Mutating a minibinder against UPF0225 protein Deima_1782

Target, the bacterial UPF0225 protein Deima_1782: MSTFSASTYPPFKPCPCGSGRSYSACCAPRHDGSRPAETAEALMRSRYSAYVLNIEPYIRASWHPDTCPEDLLLNDGTKWLSLKITGTEAGGPDDERGTVSFDAMYHLHGRKRRLRERSEFTRLNGAWVYVDGVIS

Starting binder: QKKKKKEMSEEELDKIFDLAAKGNEDAMDLLYMMYKLIYIGNPKKRKKFYKRLKKKGIKKKFEKFLKKLQKQ

Predicted structure:
Amino acid sequence: MSTFSASTYPPFKPCPCGSGRSYSACCAPRHDGSRPAETAEALMRSRYSAYVLNIEPYIRASWHPDTCPEDLLLNDGTKWLSLKITGTEAGGPDDERGTVSFDAMYHLHGRKRRLRERSEFTRLNGAWVYVDGVIS
Amino acid sequence: QKKKKKEMSEEELDKIFDLAAKGNEDAMDLLYMMYKLIYIGNPKKRKKFYKRLKKKGIKKKFEKFLKKLQKQ
């Protein structure tokens, strides 16, 4: 059964991932396990939302075990501001691998920053997981 | 055109390390974010990242930076 919860974030609020849908209609089902991500893009959005909401168990569960660090760096003063998906390669419902490119804006140490990444995803036992990325 | 630069060049990355070595706070923050999201979990990239920190003389500075952020 699902061990993940984001019960403190209102379900009717816009999803942190910026999809334009409510949290309950977008990333919440990924976080609570009721409807896992069906595509690499959905996984990316759910991981971003988990970083925004500090849902450490979901961040770990959605990370390939070969590349998941023992210690996650969270609660570090980072405030995520926005996510924009800029492209995908494969990663559809019937694919085994995919990539997602994105721009994320965040605030750290009183300054607004941009991170641009191309992230690699794969299926592990049928579920999408994050593997690795490159800064672009 | 959707195609974007797929990866930051080694030269571009080296410039970020150089700026951090010169005390640029924006560069240090960027190195931290890159480490937090990508390099920390990939053994090959983590090793290379730390090798660059050492080469630029900022390994201890970066480790102190990490400790400061994680004390919260």
């Amino acid at each position: 059964m699902s061990t993940f919860s984001a019960s403190t974030y209102p379900p009717f609020k816009p999803c942190p991932c910026g999809s334009g849908r409510s949290y309950s209609a977008c990333c919440a089902p990924r976080h609570d396990g009721s409807r896992p991500a069906e595509t690499a893009e959905a996984l990316m959005r759910s991981r971003y939302s988990a970083y925004v909401l500090n849902i450490e168990p979901y961040i770990r569960a959605s990370w390939h075990p070969d590349t998941c660090p023992e210690d996650l760096l969270l609660n570090d003063g980072t405030k995520w501001l926005s996510l924009k998906i800029t492209g995908t390669e494969a990663g559809g419902p019937d694919d085994e691998r995919g990539t997602v490119s994105f721009d994320a804006m965040y605030h750290l140490h009183g300054r607004k920053r941009r991170l641009r990444e191309r992230s690699e995803f794969t299926r592990l036992n049928g579920a999408w997981v994050y593997v690795d990325g490159v800064i672009s | 055109q959707k195609k974007k630069k797929k990866e930051m060049s080694e030269e571009e990355l080296d410039k970020i390390f150089d700026l951090a070595a010169k005390g640029n706070e924006d560069a240090m923050d960027l190195l931290y974010m890159m480490y937090k999201l990508i390099y920390i979990g990939n053994p090959k990239k983590r090793k290379k990242f730390y090798k660059r920190l050492k080469k630029k003389g900022i390994k201890k500075k970066f480790e102190k930076f990490l400790k400061k952020l994680q004390k919260q």

All structures and binding changes described here were computed, not measured.

1. The first variant made the binder mutations Lys2Thr/Glu7Leu. Lys2 had no stable partner, and Glu7 lay against target Val134. The predicted effect was neutral, so the starting binder remained the working design. Leu7 reached target Arg118, Val134 and Ser136, but binder Ile38 left Val134, perhaps an even trade.

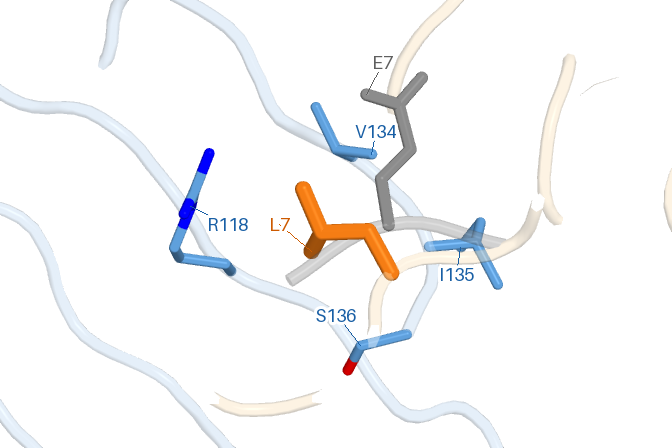
Glu7Leu near target Arg118, Val134 and Ser136, with the old side chain gray, the new one orange and the target blue. Each close-up shows one of several predicted models, with close polar atoms joined by dashes; only those that persist from model to model count as bonds in the text.

2. In Lys6Leu/Asp29Asn/Ile40Arg/Lys45His, Lys6 had grazed the target's C-terminus and Ile40 had touched target Pro69 and Leu73. Asp29 and Lys45 had formed salt bridges with target Arg113 and Asp132, respectively. A large predicted loss followed. Asn29 and His45 still made hydrogen bonds, but their salt bridges were gone, a plausible cause.

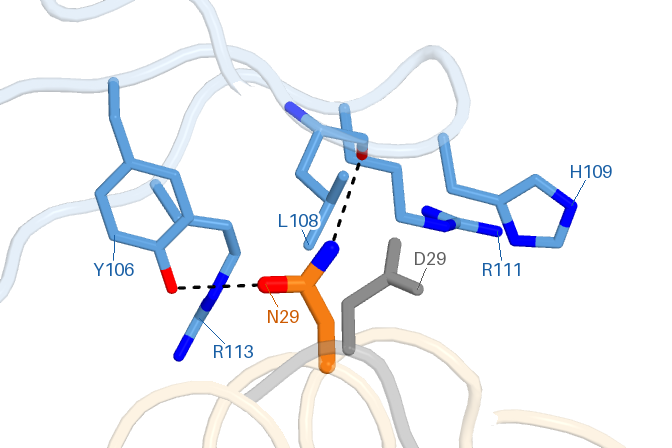
Asp29Asn near target Tyr106, Leu108, His109 and Arg113.

3. Glu7Ala/Tyr32Leu/Asn42Ile/Leu69Phe replaced residues touching target Val134 (Glu7) and Asp76 (Leu69), and others hydrogen-bonded to target Asp76 (Tyr32) and Asp132 (Asn42). The variant greatly underperformed in silico and could not be placed reliably. Leucine and isoleucine side chains cannot form those hydrogen bonds, which may have contributed.

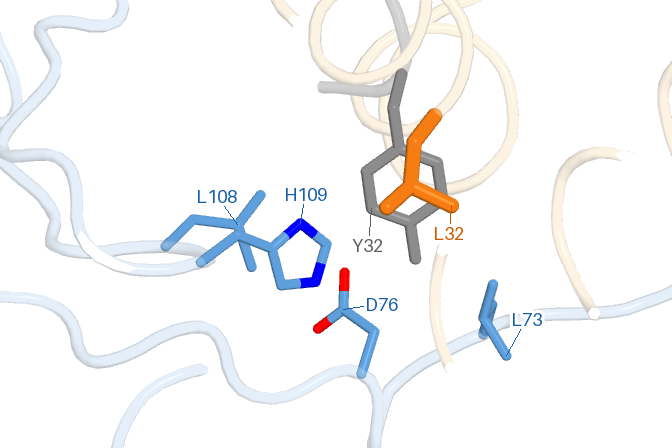
Tyr32Leu near target Leu73, Asp76 and Leu108.

4. Next came Lys5Thr/Leu37Lys. Lys5 had brushed target Ser136, while Leu37, in helix 2, sat against target Tyr51, Trp80 and Leu115. Predicted binding hardly changed, and neither mutation was kept. Lys37 lost the aromatic contacts and approached the like-charged target Arg47, but retained Leu115 and a backbone hydrogen bond to target Tyr130. A new bond from the Thr5 backbone to target Arg118 may have compensated.

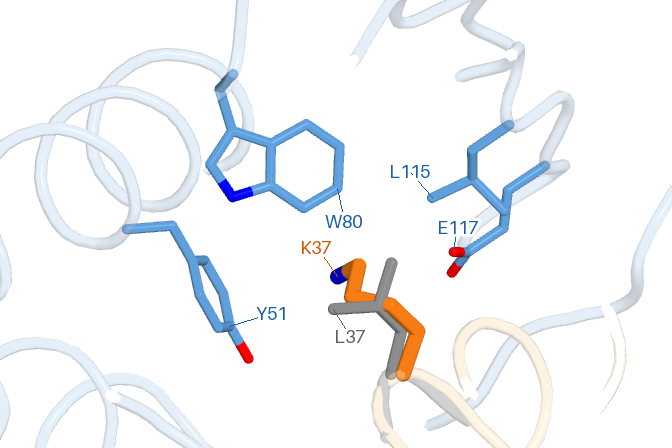
Leu37Lys near target Tyr51, Trp80 and Leu115.

5. Lys36Asp/Ile38Gln changed the end of helix 2. Lys36 had bonded to the target's Leu73 backbone and Asp76 carboxylate, and Ile38 had covered target Glu117 and Gly133 through Ile135. The predicted effect was strongly negative, with no dependable binding geometry. Repulsion from Asp76 and a polar group on a largely nonpolar patch were both possible causes.

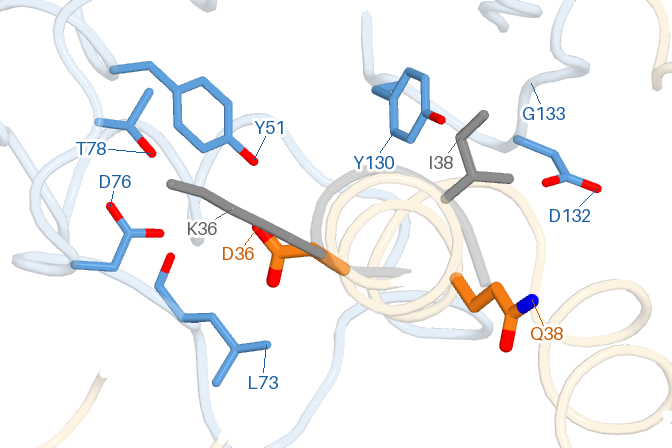
Lys36Asp/Ile38Gln overlaid on the working design's pose, near target Leu73, Asp76 and Gly133.

6. Ile38Ala/Leu69Phe shortened the side chain on the target's Gly133 to Ile135 strand and enlarged one beside target Asp76. The result was a large predicted loss. Ala38 met target Trp63 and Pro69 instead, binder Ile40 lost its contacts, and Phe69 added target His109. Alanine was probably too small to cover the strand, although its effect was not isolated.

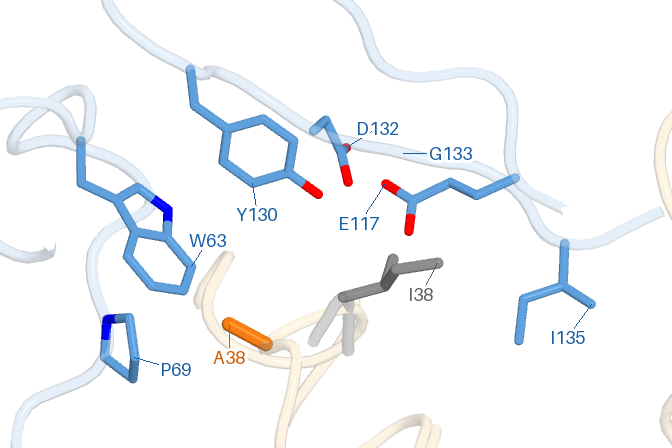
Ile38Ala near target Trp63, Pro69, Gly133 and Ile135.

7. In Asp26Tyr/Lys36Glu/Ile38Asn/Leu69Tyr, Asp26 had paired with target Arg111 and Arg113, Lys36 and Leu69 had met target Asp76, and Ile38 had rested on the target's C-terminal strand. This variant underperformed badly in silico, yielding no trustworthy complex. As in variant 5, an acid at binder position 36 accompanied a polar residue at 38, suggesting the same mismatch.

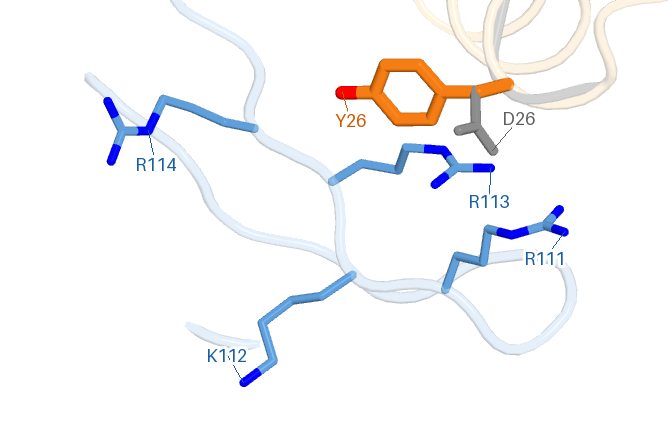
Asp26Tyr overlaid on the working design's pose, near target Arg111 and Arg113.

8. Ile40His/Gly41Ser/Pro43Lys/Lys45Asn altered the turn into helix 3. Ile40 had touched target Pro69 and Leu73, Gly41 and Pro43 had skimmed the loop around target Asp66, and Lys45 had paired with target Asp132. The predicted loss was large, and the binder's placement became uncertain. Removing the salt bridge or the turn-shaping glycine and proline could have been responsible.

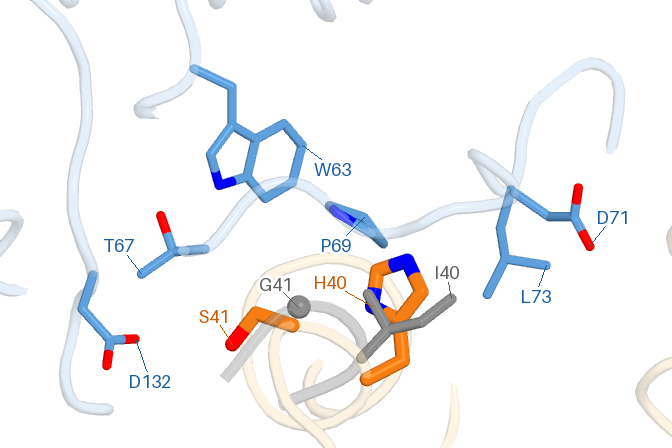
Ile40His/Gly41Ser near target Thr67, Pro69 and Leu73.

9. Lys6Asn/Asp26Glu/Leu37Phe/Gln70Arg spanned the binder. Lys6 had grazed the target's C-terminus, Asp26 had paired with target Arg111 and Arg113, Leu37 had contacted target Tyr51, Trp80 and Leu115, and Gln70 had touched target Leu73. The predicted effect was positive, and this became the working design. Phe37 kept leucine's partners, Arg70 formed a salt bridge with target Asp71, and Asn6 hydrogen-bonded to target Ser101. Glu26 touched Arg113 without the former salt bridges. Aromatic packing or the new charge pair may have helped, but neither was tested alone.

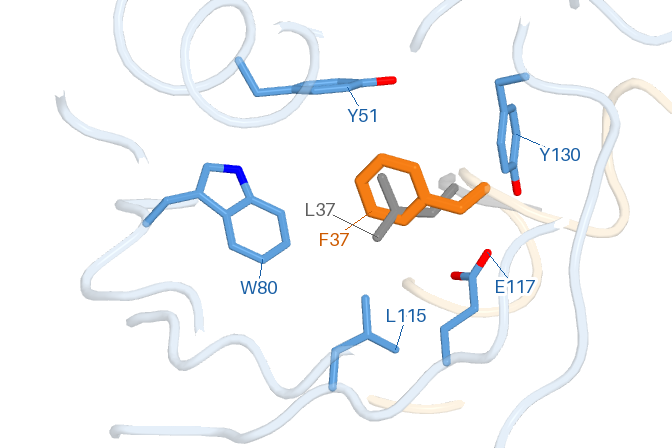
Leu37Phe near target Tyr51, Trp80 and Leu115.

10. In Leu30Lys/Lys56Tyr/Phe65Val, Leu30 had only skirted target Tyr106 and Leu115, Lys56 had no lasting partner, and Phe65 had leaned on target His109. The variant outperformed the working design in silico and replaced it. Lys30 hydrogen-bonded to the backbone of target Ser136, while Tyr56 and Val65 made no persistent contact and binder Met8 lost its backbone bond to target Ile135. Lysine's long, charged side chain may have suited the end of the target chain.

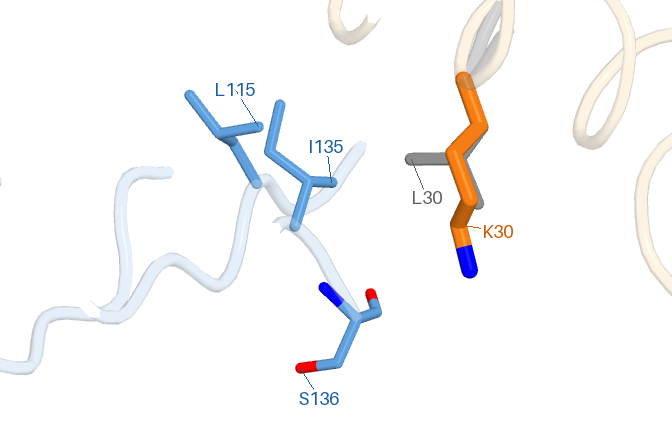
Leu30Lys near target Leu115, Ile135 and Ser136.

11. Lys3Asn/Tyr32Leu/Met33His/Phe37Tyr combined a noncontacting position with changes in helix 2. Tyr32 had bonded to target Asp76, Met33 had nestled against target Thr78, Trp80 and Tyr106, and Phe37 against target Tyr51, Trp80 and Leu115. A steep predicted loss resulted, without a reliable complex. Added polarity on this hydrophobic surface, or the missing Tyr32 hydroxyl, may have been to blame.

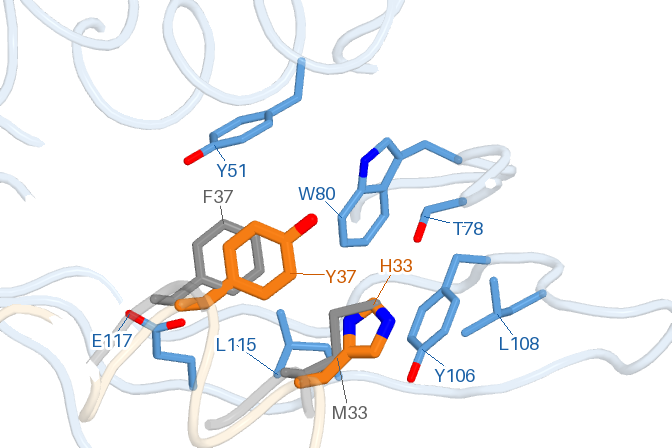
Met33His/Phe37Tyr near target Tyr51, Trp80 and Tyr106.

12. Ile40Gly/Leu69Ala trimmed side chains that had touched target Pro69 and Leu73 (Ile40) and target Asp76 and His109 (Leu69). It gave a predicted gain and became the working design. Both new residues made only glancing contact, while binder Glu25 gained a salt bridge with target Arg111. Less bulk might have let helix 2 settle differently, though the contacts did not fully explain the gain.

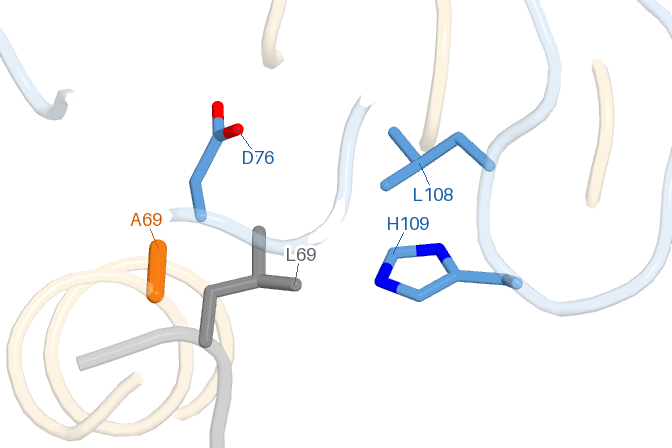
Leu69Ala near target Asp76, Leu108 and His109.

13. In Phe37Met/Ile38Tyr/Lys45Asn/Ala69Gln, Phe37 had occupied the target's Trp80 patch, Ile38 had lain on its C-terminal strand, Lys45 had paired with its Asp132, and Ala69 had brushed its Asn75 and Asp76. The predicted effect was sharply negative. Met37 retained only target Tyr51 and Asn45 disengaged, losses that apparently outweighed new hydrogen bonds from Tyr38 to target Glu117 and from Gln69 to target His109.

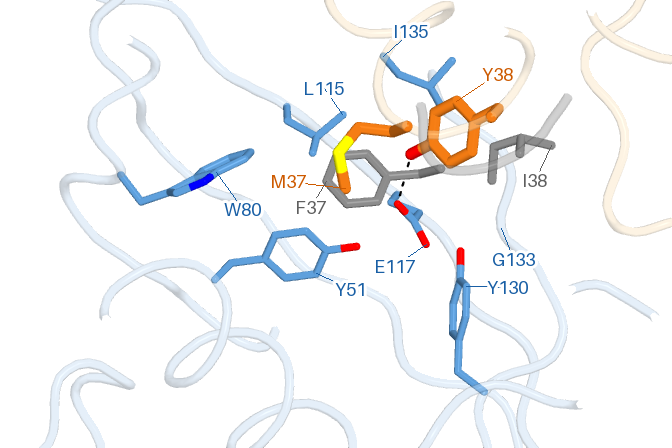
Phe37Met/Ile38Tyr near target Tyr51, Trp80, Glu117 and Ile135.

14. Lys4Arg/Gln72Leu changed the binder's ends, where Lys4 had no regular partner and Gln72 touched target Asp76. The variant roughly matched the working design in silico and was not adopted. Leu72 kept the same contact and Arg4 neared the like-charged target Arg118, suggesting that these positions contributed little.

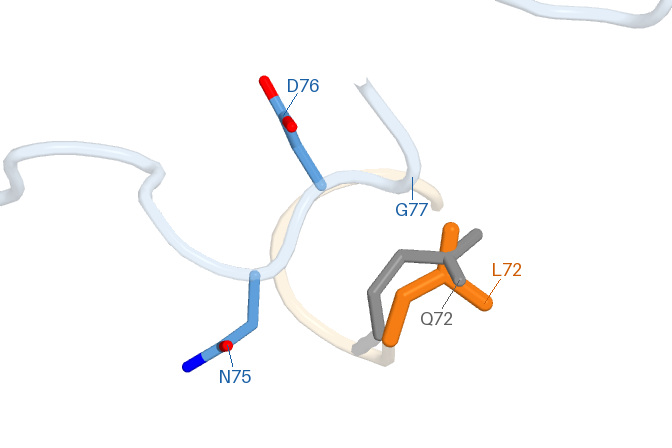
Gln72Leu near target Asn75, Asp76 and Gly77.

15. For Asn6Glu/Met8Tyr/Met33Ser, Asn6 had by now hydrogen-bonded to target Arg118 and Glu120, Met8 had grazed target Val134 and Ile135, and Met33 had contacted target Thr78, Trp80 and Tyr106. The predicted loss was severe, leaving no credible placement. Serine was probably too small and polar to replace methionine, and Glu6 may have repelled target Glu120.

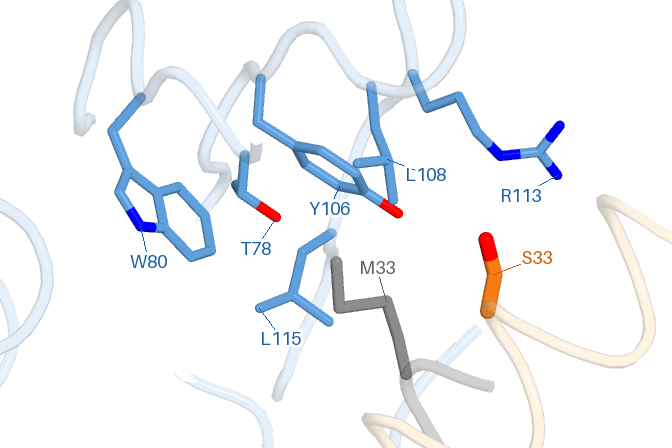
Met33Ser near target Thr78, Trp80 and Tyr106.

16. Glu7Ile/Glu26Met/Met33Val/Ala69Glu also replaced the methionine beside target Trp80. Glu26 had touched target Arg113, while Glu7 and Ala69 had been marginal. The variant substantially underperformed in silico. The binder shifted, Met26 disengaged, and Glu69 bonded to target His109. Val33 met target Tyr106 and Leu115 but not Thr78 or Trp80, suggesting that reach mattered as well as hydrophobicity.

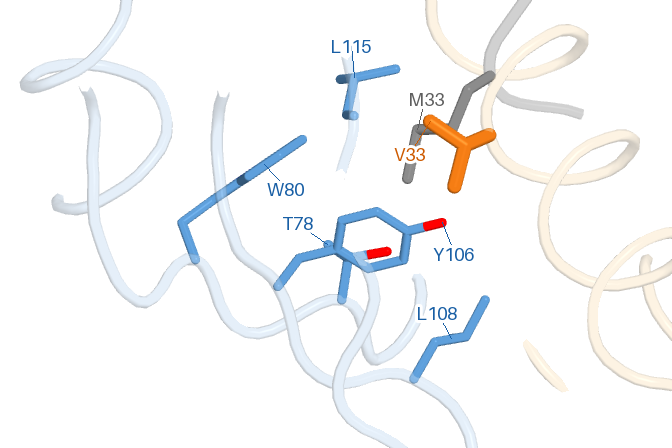
Met33Val near target Trp80, Tyr106 and Leu115.

17. In Glu26Asp/Phe37Trp/Gly41Met, Glu26 had rested on target Arg113, Phe37 had filled the target's Trp80 patch, and Gly41 had skimmed target Asp66 through Pro69. A large predicted loss ensued. Asp26 formed a salt bridge with Arg113 and Met41 reached target Trp63 and Pro69, but Trp37 lost the backbone bond to target Tyr130. Binder Glu25 and Lys30 also lost their polar links, so the added bulk may have unseated helix 2.

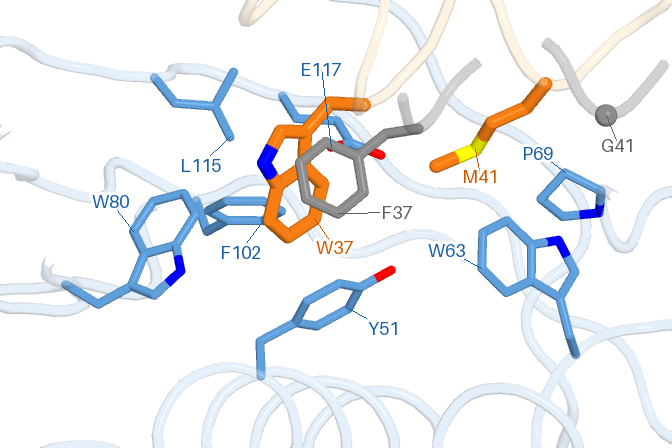
Phe37Trp/Gly41Met near target Tyr51, Trp63, Pro69 and Trp80.

18. With Lys4Phe/Glu7Asp/Ile38Phe/Gln72Ala, Lys4 had been unengaged, Glu7 had brushed target Val134, Ile38 had covered target Asp132, Gly133 and Ile135, and Gln72 had touched target Asp76. The predicted effect was negative. Phe4 found target Arg97 through Thr99 and Phe38 stayed on the strand, but binder Lys30 lost its bond to target Ser136 and binder Tyr35 left target Leu73. The larger ring at position 38 may have displaced its neighbors.

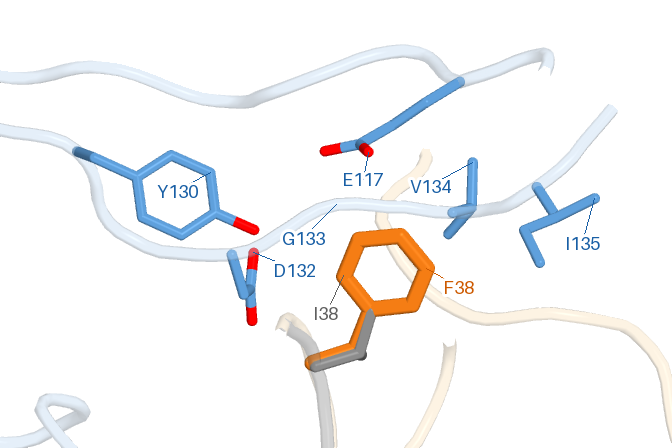
Ile38Phe near target Glu117, Gly133, Val134 and Ile135.

The best design was variant 12, which accumulated the mutations of variants 9, 10 and 12 and far outperformed the starting binder in silico.

Final binder: QKKKKNEMSEEELDKIFDLAAKGNEEAMDKLYMMYKFIYGGNPKKRKKFYKRLKKYGIKKKFEKVLKKARKQ

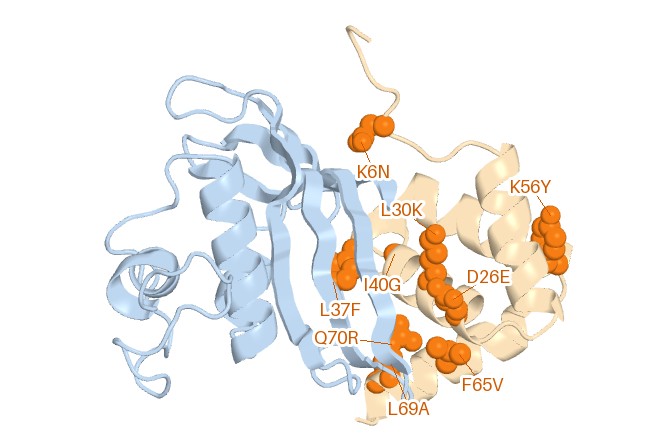
The final complex, with the target pale blue, the binder pale orange and side chains that differ from the start as orange spheres.

The predictions favored an interface built on binder helix 2, with a long nonpolar Met33 against target Trp80 and Tyr106, Phe37 against target Tyr51, Trp80 and Leu115, and a branched Ile38 on the target's C-terminal strand. Around this core, they favored binder Tyr32 and Lys36 bonding to target Asp76, acids at binder positions 25 and 29 facing target Arg111 and Arg113, and basic residues at binder positions 30, 45 and 70 facing target Ser136, Asp132 and Asp71. Small residues at binder positions 40 and 69 were favored as a pair.

The predictions disfavored binders with short or polar residues at 33 or 38, aromatic rings at 38, an acid at 36, added bulk at 41, or the loss of Tyr32 or Lys45. Position 37 tolerated lysine, whereas tyrosine, methionine and tryptophan appeared there only in predicted losses. Because every variant combined mutations, each of these preferences remains an inference.